Engineer: The target is a maltose O-acetyltransferase from Bacillota, possibly just one domain of it: MGEYYYKVINRIIGKIKQYFWKIVFRKNLKIGNKSVIYPGCHFMIEKNGKIEIGNECFFNRNCSFTSLGKISIGNNCIFGENVKIYDHNHKHVIGSKPFKKQGYEIDKVSIGDNVWVGSDVIILPGVEIGKNVVIAAGAIVTKSVEENKIYISNKKILEGTNGVTI

The starting binder is a nanobody of 122 residues: EVQLQASGGGFVQPGGSLRLSCAASGATVSTLSLGWFRQAPGKEREFVSAIISDRGDRHYYADSVKGRFTISRDNSKNTVYLQMNSLRAEDTATYYCAWLDMNGYRGGGVYWGQGTQVTVSS

A model of the two together, with the target as the first chain:
């Protein structure tokens, strides 16, 4: 009985958190119908940033999206746990002002419809992901991905694993 | 642990058909995302097709095989198939079945099974 009430309370807290974000960020945050965001996700939108999420998306626990420009996500997307999306980087020109005072480079991120992003994926600024793309877990996505493709982490892909038993 | 065994390769004339099988052990194939890759002599290994386990199956094909190859899953036999029709000489390669770790169970990436040879020649 206690576990049932704990689960119900966490579900309620999750819905309240999503509602709170919509109030705080208003026009800068759009979450489409039937999209589900699990506990532990963190959305941060700075002054001119926007996060737009389409319909029927699912975000597993602990995803972190921070926007200073624009992060757009289409419909029917699935995100694994701990996915990170950033549309900005600190400027770090050596020999000028201290790094913390140099501001940011901003480059929007867009994700098309019906994309599955595996757990622990990091999507870097400026990346455009086409529709029907699958991103394998653990990938660091540094380049845009054409529609209808599978993007696999280059750290483990094709490392000469002939005869590997899984 | 999960083990993958590819079979069904062979010699076939252009225009012919073959069906490759990828049998899994140590896991139920219905929960796995599996892909087919191929490597011709002197070339890099390339993607052929994948079946991605997501609240249903998603099917992916390389442009060079669309319309000719079909990937499918038979849960009763715990096996994924690659039906290869209208075979051409350029389809000659060693074909590998691979597990695609979508959930990070093994830290992500691609885990290869043993290959099976497909030779298309007159």
């Amino acid at each position: 009985m206690g576990e049932y009430y704990y689960k119900v309370i966490n579900r309620i807290i999750g819905k309240i958190k999503q509602y709170f974000w919509k109030i705080v960020f208003r026009k800068n945050l759009k979450i489409g119908n039937k999209s589900v965001i699990y506990p532990g996700c963190h959305f941060m939108i700075e002054k001119n940033g926007k996060i737009e999420i389409g319909n029927e998306c699912f975000f597993n626990r602990n995803c972190s999206f921070t926007s200073l420009g624009k992060i757009s996500i289409g419909n029917n997307c699935i995100f694994g746990e701990n996915v990170k999306i950033y549309d900005h980087n600190h400027k770090h020109v050596i020999g000028s002002k201290p790094f913390k005072k140099q501001g940011y480079e901003i480059d929007k991120v867009s994700i098309g419809d019906n994309v599955w992003v595996g757990s622990d994926v990091i999507i870097l600024p400026g990346v455009e992901i086409g529709k029907n793309v699958v991103i394998a877990a653990g990938a660091i996505v540094t380049k845009s991905v054409e529609e209808n493709k599978i993007y696999i982490s280059n750290k483990k892909i094709l490392e000469g694993t002939n005869g590997v038993t899984i | 642990e999960v083990q993958l065994q590819a079979s069904g390769g062979g010699f076939v004339q252009p225009g012919g058909s073959l069906r490759l099988s990828c049998a899994a052990s140590g896991a139920t194939v219905s929960t796995l995302s599996l892909g087919w890759f191929r490597q011709a002599p002197g070339k890099e290994r390339e993607f052929v097709s994948a079946i991605i386990s997501d609240r249903g199956d998603r099917h992916y094909y390389a442009d060079s095989v669309k319309g000719r190859f079909t990937i499918s899953r038979d849960n009763s036999k715990n096996t994924v198939y690659l039906q290869m029709n209208s075979l051409r000489a350029e389809d000659t390669a060693t074909y590998y079945c691979a597990w695609l770790d979508m959930n990070g169970y093994r830290g992500g990436g691609v885990y290869w099974g043993q290959g099976t040879q497909v030779t298309v020649s007159s």

How does it sit on the target?

Analyst: The prediction finds no reliable placement for it. Every structure and outcome here is computed, and none is backed by a binding measurement. Residues are numbered sequentially along each chain, not by an antibody scheme, and mutations always refer to the binder.

Engineer: What does Y111D do, in CDR3?

Analyst: The mutant ranks level with the start. An aromatic ring gives way to a small acidic group, but the nanobody is unplaced either way, so there are no contacts to compare. The start remains the running best.

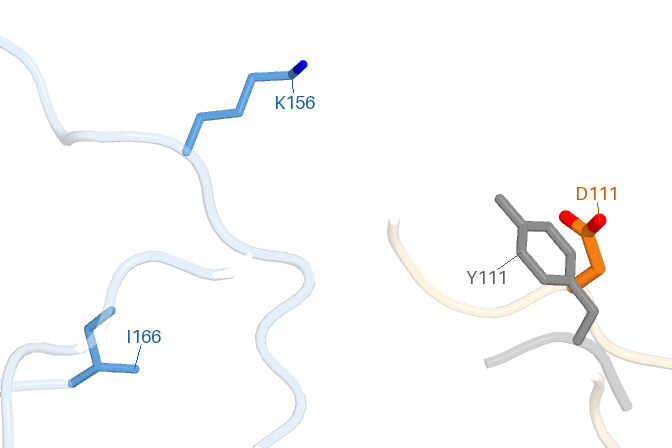
Y111D is shown near target K156 and I166, with the old side chain gray, the new one orange and the target's residues blue. Throughout, dashed lines are the polar contacts of just the one model drawn; the description keeps to bonds found in a majority of the models.

Engineer: And G109I, in the same loop?

Analyst: It ranks neither higher nor lower. Isoleucine adds hydrophobic bulk and restricts the backbone where glycine leaves it flexible, yet the binder still finds no definite position. The mutation is dropped.

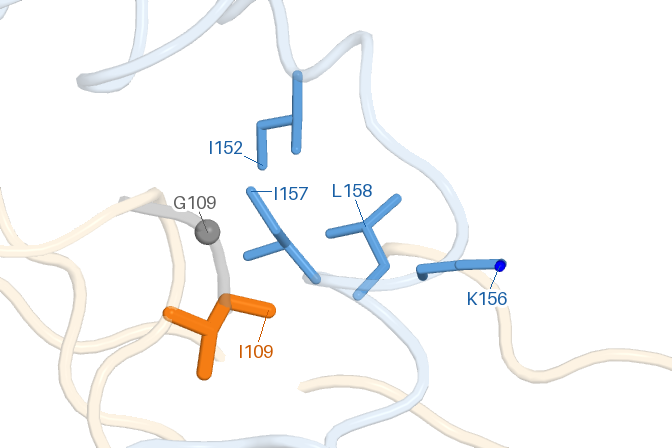
G109I is shown with target I152, K156, I157 and L158.

Engineer: How does M102F fare, also in CDR3?

Analyst: This mutant ranks lower than the start, so methionine stays. A rigid ring may be harder to accommodate than a flexible chain, but neither design has a dependable pose, and contacts cannot explain the drop.

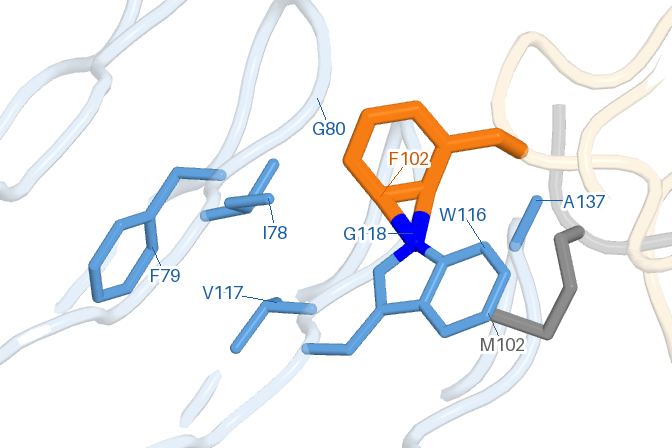
M102F is shown with target residues including I78, W116, V117 and A137.

Engineer: What about S33Q, in CDR1?

Analyst: It ranks far higher and becomes the running best. The previously unplaced nanobody now has a defined pose, with Q33 lying against target W116. Glutamine reaches farther than serine, and both its methylene groups and its flat amide can rest on a tryptophan ring. That contact plausibly helps fix the binder in place.

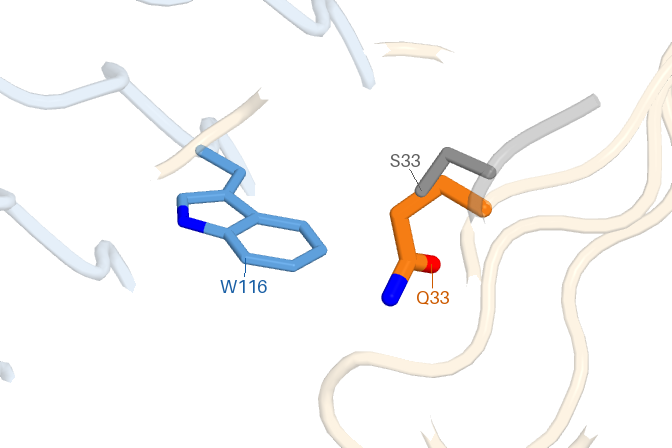
S33Q is shown with target W116.

Engineer: With Q33 in place, what does D54M do in CDR2?

Analyst: The ranking is higher again, and S33Q/D54M is the new running best. Aspartate already touches target I78 and W116, which puts a charge against largely nonpolar surfaces. Methionine keeps those contacts and extends to target N114 and V115. A flexible, uncharged chain probably suits this patch better. The pose also shifts, and binder R58 comes to rest against target N114, so the gain may not be entirely local.

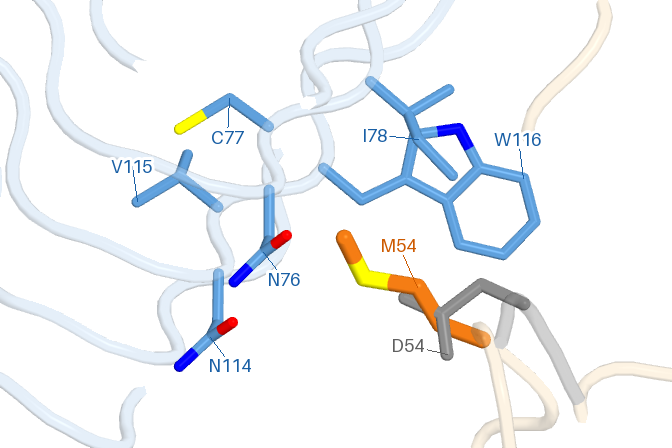
D54M is shown with target residues including I78, N114, V115 and W116.

Engineer: What happens with R58T, farther along CDR2?

Analyst: That one ranks lower, and arginine is kept. Besides lying against target N114, R58 forms a hydrogen bond with target N132. Threonine makes no lasting contact with the target. It can form hydrogen bonds too, but is probably too short to reach these asparagines.

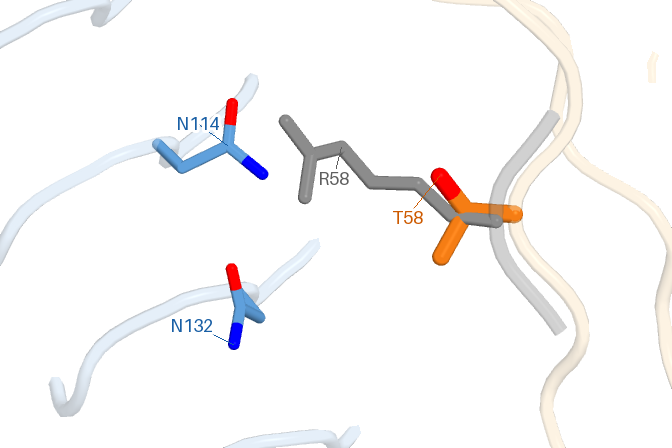
R58T is shown with target N114 and N132.

Engineer: And S53I, in CDR2?

Analyst: The ranking hardly moves, so serine stays. Either side chain only grazes target W116, leaving isoleucine's extra hydrophobic surface little to cover. Elsewhere, binder F37 meets target I152 and binder G109 makes a backbone hydrogen bond with target A137, while R58 stops resting on target N114. These shifts bring no net advantage.

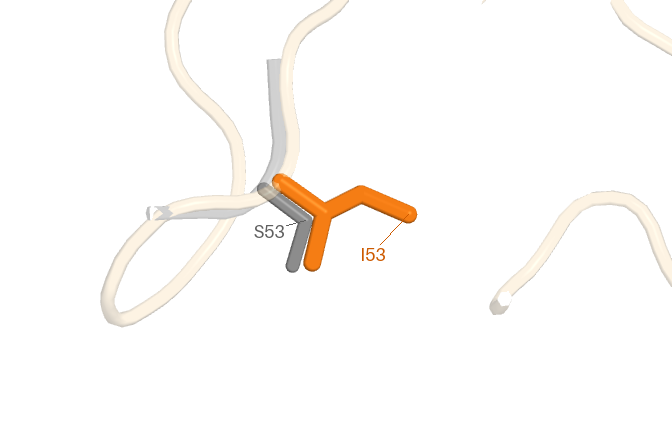
S53I is shown, with no target residue close enough to be drawn.

Engineer: How about W99F, at the base of CDR3?

Analyst: It ranks alongside the running best and is not carried forward. Neither aromatic residue holds a steady contact with the target, which may be why ring size matters little. R58 again loses its packing against target N114 at no clear cost. That hints that the R58T penalty owes more to the lost hydrogen bond with target N132.

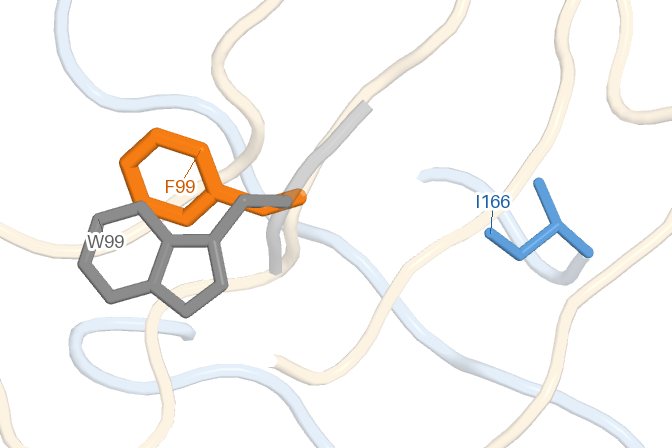
W99F is shown with target I166.

Engineer: What if position 33 is changed again, with Q33N?

Analyst: Asparagine ranks lower, so glutamine remains. It still lies against target W116, and binder N103 even gains a hydrogen bond, involving backbone, with target S119. The contacts alone do not account for the decline. Being a methylene shorter, asparagine may present its amide to the ring less favorably.

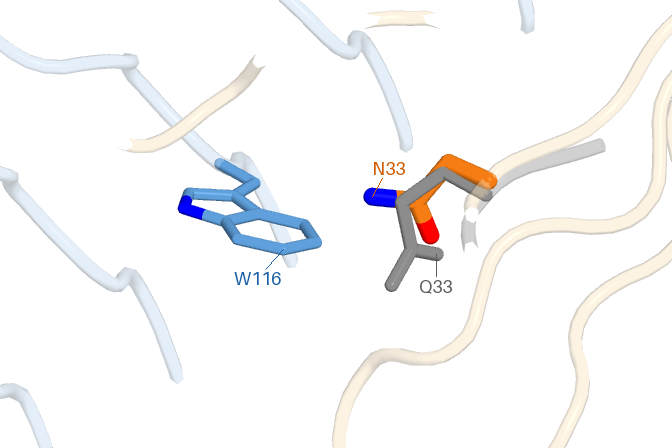
Q33N is shown with target W116.

Engineer: What does G107S do, in CDR3?

Analyst: There is no real change in rank, and glycine is retained. Both residues just brush target A137 and G138, so the added hydroxyl seems to find nothing useful to do. Binder L100 loses its contact with target I152 without an evident penalty.

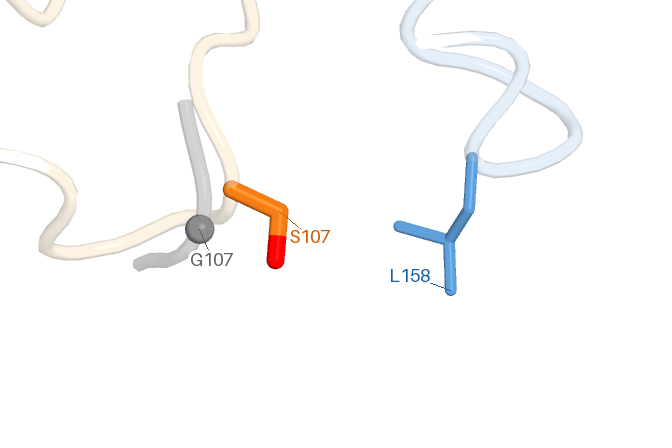
G107S is shown with target L158.

Engineer: And R55K, in CDR2?

Analyst: The mutant ranks about even with the running best, which keeps R55. Arginine forms a hydrogen bond to the backbone of target E56 and lies along target N76 and I78. Lysine preserves the hydrogen bond but gives up the packing. That packing appears dispensable, and either long, positively charged side chain can reach the backbone.

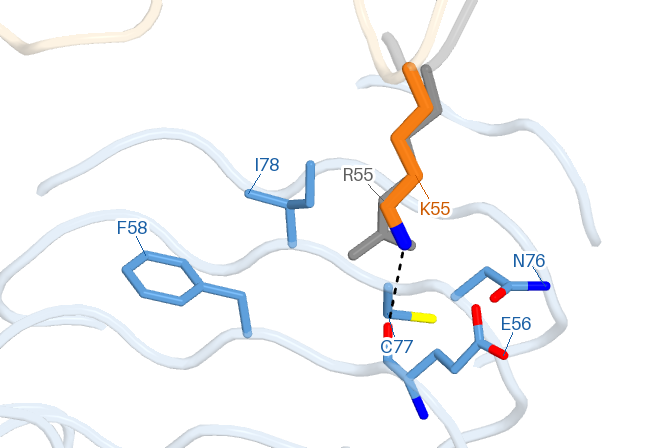
R55K is shown with target E56, F58, N76, C77 and I78.

Engineer: What is the effect of L100D, in CDR3?

Analyst: It ranks far lower and is discarded. Leucine sits against target A136 and I152, both nonpolar, and with aspartate the binder no longer has a reliable pose at all. The likely reason is that a carboxylate here would have to shed water with no polar partner to compensate.

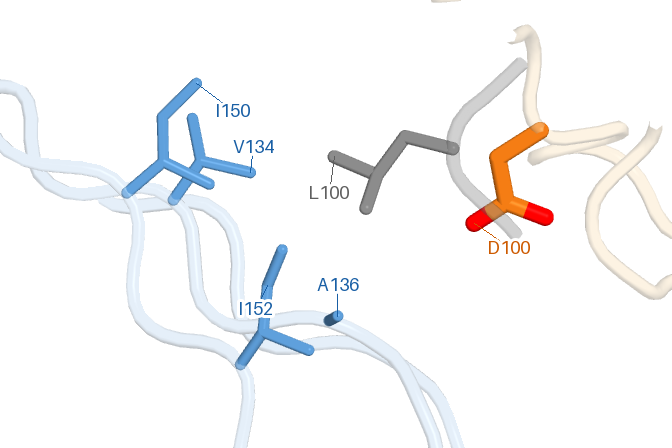
L100D, laid onto the earlier design's pose, is shown with target V134, A136, I150 and I152.

Engineer: And L100I, at the same position?

Analyst: Isoleucine ranks higher, making S33Q/D54M/L100I the running best. Its own contacts are actually lighter: where leucine presses on target A136 and I152, it only skims target A136 and I150. Meanwhile, binder G109 gains a backbone-to-backbone hydrogen bond with target A137. Isoleucine keeps the position nonpolar, and its branching next to the backbone may favor a loop shape that allows this pairing. The same bond appears in S53I with no rise in rank, though, so it is unlikely to be the whole explanation.

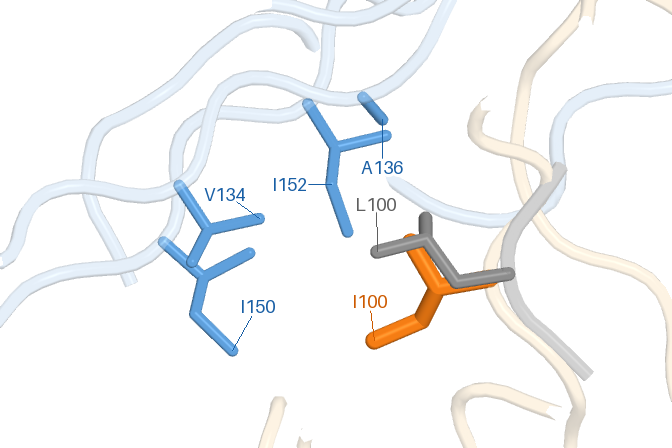
L100I is shown with target V134, A136, I150 and I152.

Engineer: On that background, what does Q33A do?

Analyst: It ranks far lower, so Q33 stays. Alanine loses the contact with target W116, the pose shifts, and the bond between binder G109 and target A137 disappears. A CDR1 mutation thus disturbs CDR3, suggesting that Q33 helps orient the whole nanobody. Serine, alanine and asparagine are all shorter than glutamine and all rank below it, which points to reach as the important property.

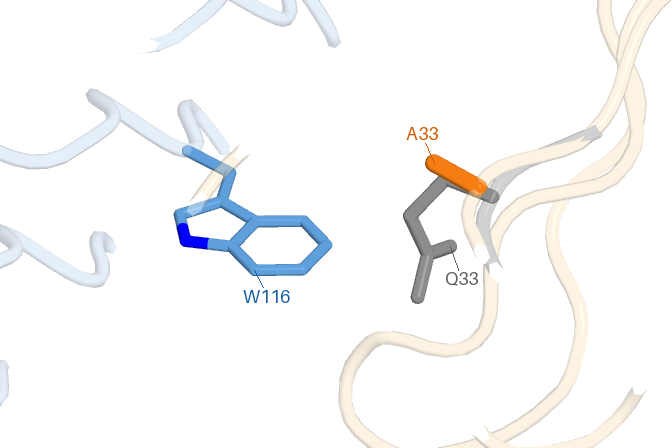
Q33A is shown with target W116.

Engineer: How does G107S fare now that I100 is present?

Analyst: Once more the rank is essentially unchanged, and glycine stays. Serine keeps the faint contacts with target A137 and G138 and adds an equally faint one with target N154. On both backgrounds, the position behaves like a tolerant edge of the interface.

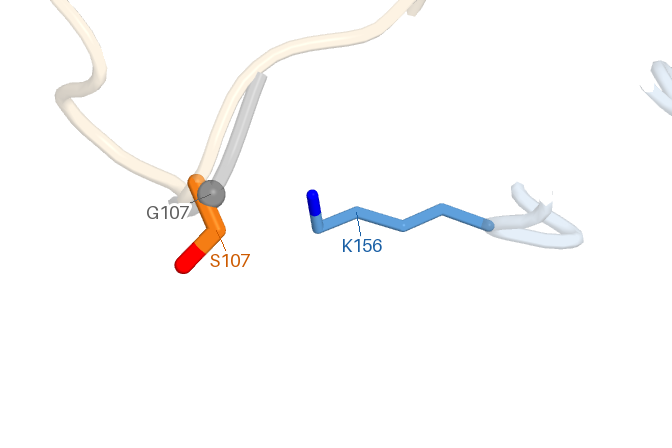
G107S is shown with target K156.

Engineer: What about G109A, in CDR3?

Analyst: This mutant ranks lower than the running best and is not kept. Glycine's backbone pairs with that of target A137, whereas alanine has no stable contact with the target. The added methyl may crowd the approach or disfavor the backbone shape needed. The larger G109I makes no difference in the starting design, but that design has no settled interface to disrupt.

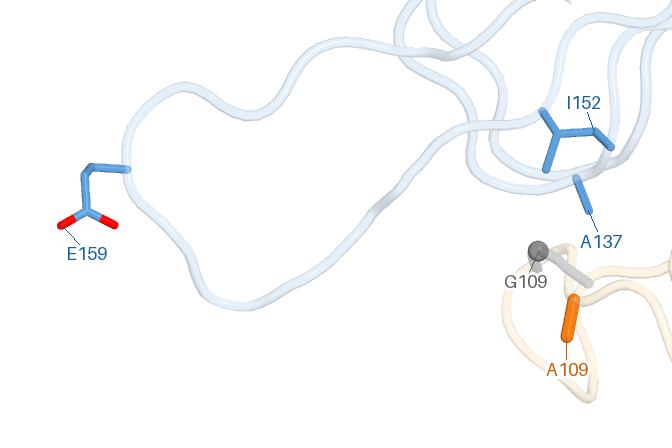
G109A is shown with target A137, I152 and E159.

Engineer: Which design comes out best overall?

Analyst: S33Q/D54M/L100I, which ranks far higher than the start, although its predicted interface is only moderately confident. Its sequence is: EVQLQASGGGFVQPGGSLRLSCAASGATVSTLQLGWFRQAPGKEREFVSAIISMRGDRHYYADSVKGRFTISRDNSKNTVYLQMNSLRAEDTATYYCAWIDMNGYRGGGVYWGQGTQVTVSS

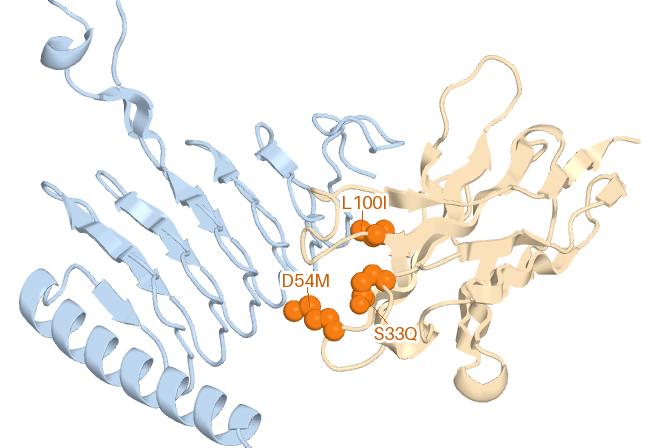
The whole final complex is shown with the target pale blue, the binder pale orange and the side chains that differ from the start as orange spheres.

Engineer: What does this target want from a binder?

Analyst: The predictions favor covering a largely hydrophobic stretch of target loops around W116. Binder Q33, I52, M54 and M102 all meet that tryptophan. Position 33 does best with glutamine's reach, and position 54 with a flexible nonpolar chain that also spans target I78, N114 and V115. M102 extends across target V134, I135 and A136. Position 100 favors a nonpolar residue, with isoleucine ahead of leucine.

Polar contacts surround that patch. Position 58 favors a long hydrogen-bond donor, with arginine reaching target N132 and the N114 backbone, while position 55 accepts arginine or lysine for the target E56 backbone. CDR3 pairs backbone to backbone with the target, through D101 and G109 to A137 and through M102 to S119.

The binder's framework also takes part, though no mutant tests it. F37 and F47 cover target I166, with F47 also on I150. Y60 lies over target V134, N148 and I150 and bonds to the N132 backbone, and D63 forms a salt bridge with target K149.

The predictions disfavor aspartate at binder position 54 and especially 100, shorter side chains at 33 or 58, and even a methyl at 109 once its backbone is paired. Phenylalanine at 102 also looks unfavorable, though only the unplaced start supports that. The substitutions at 53, 99 and 107, which have little or no contact with the target, offer no predicted gain.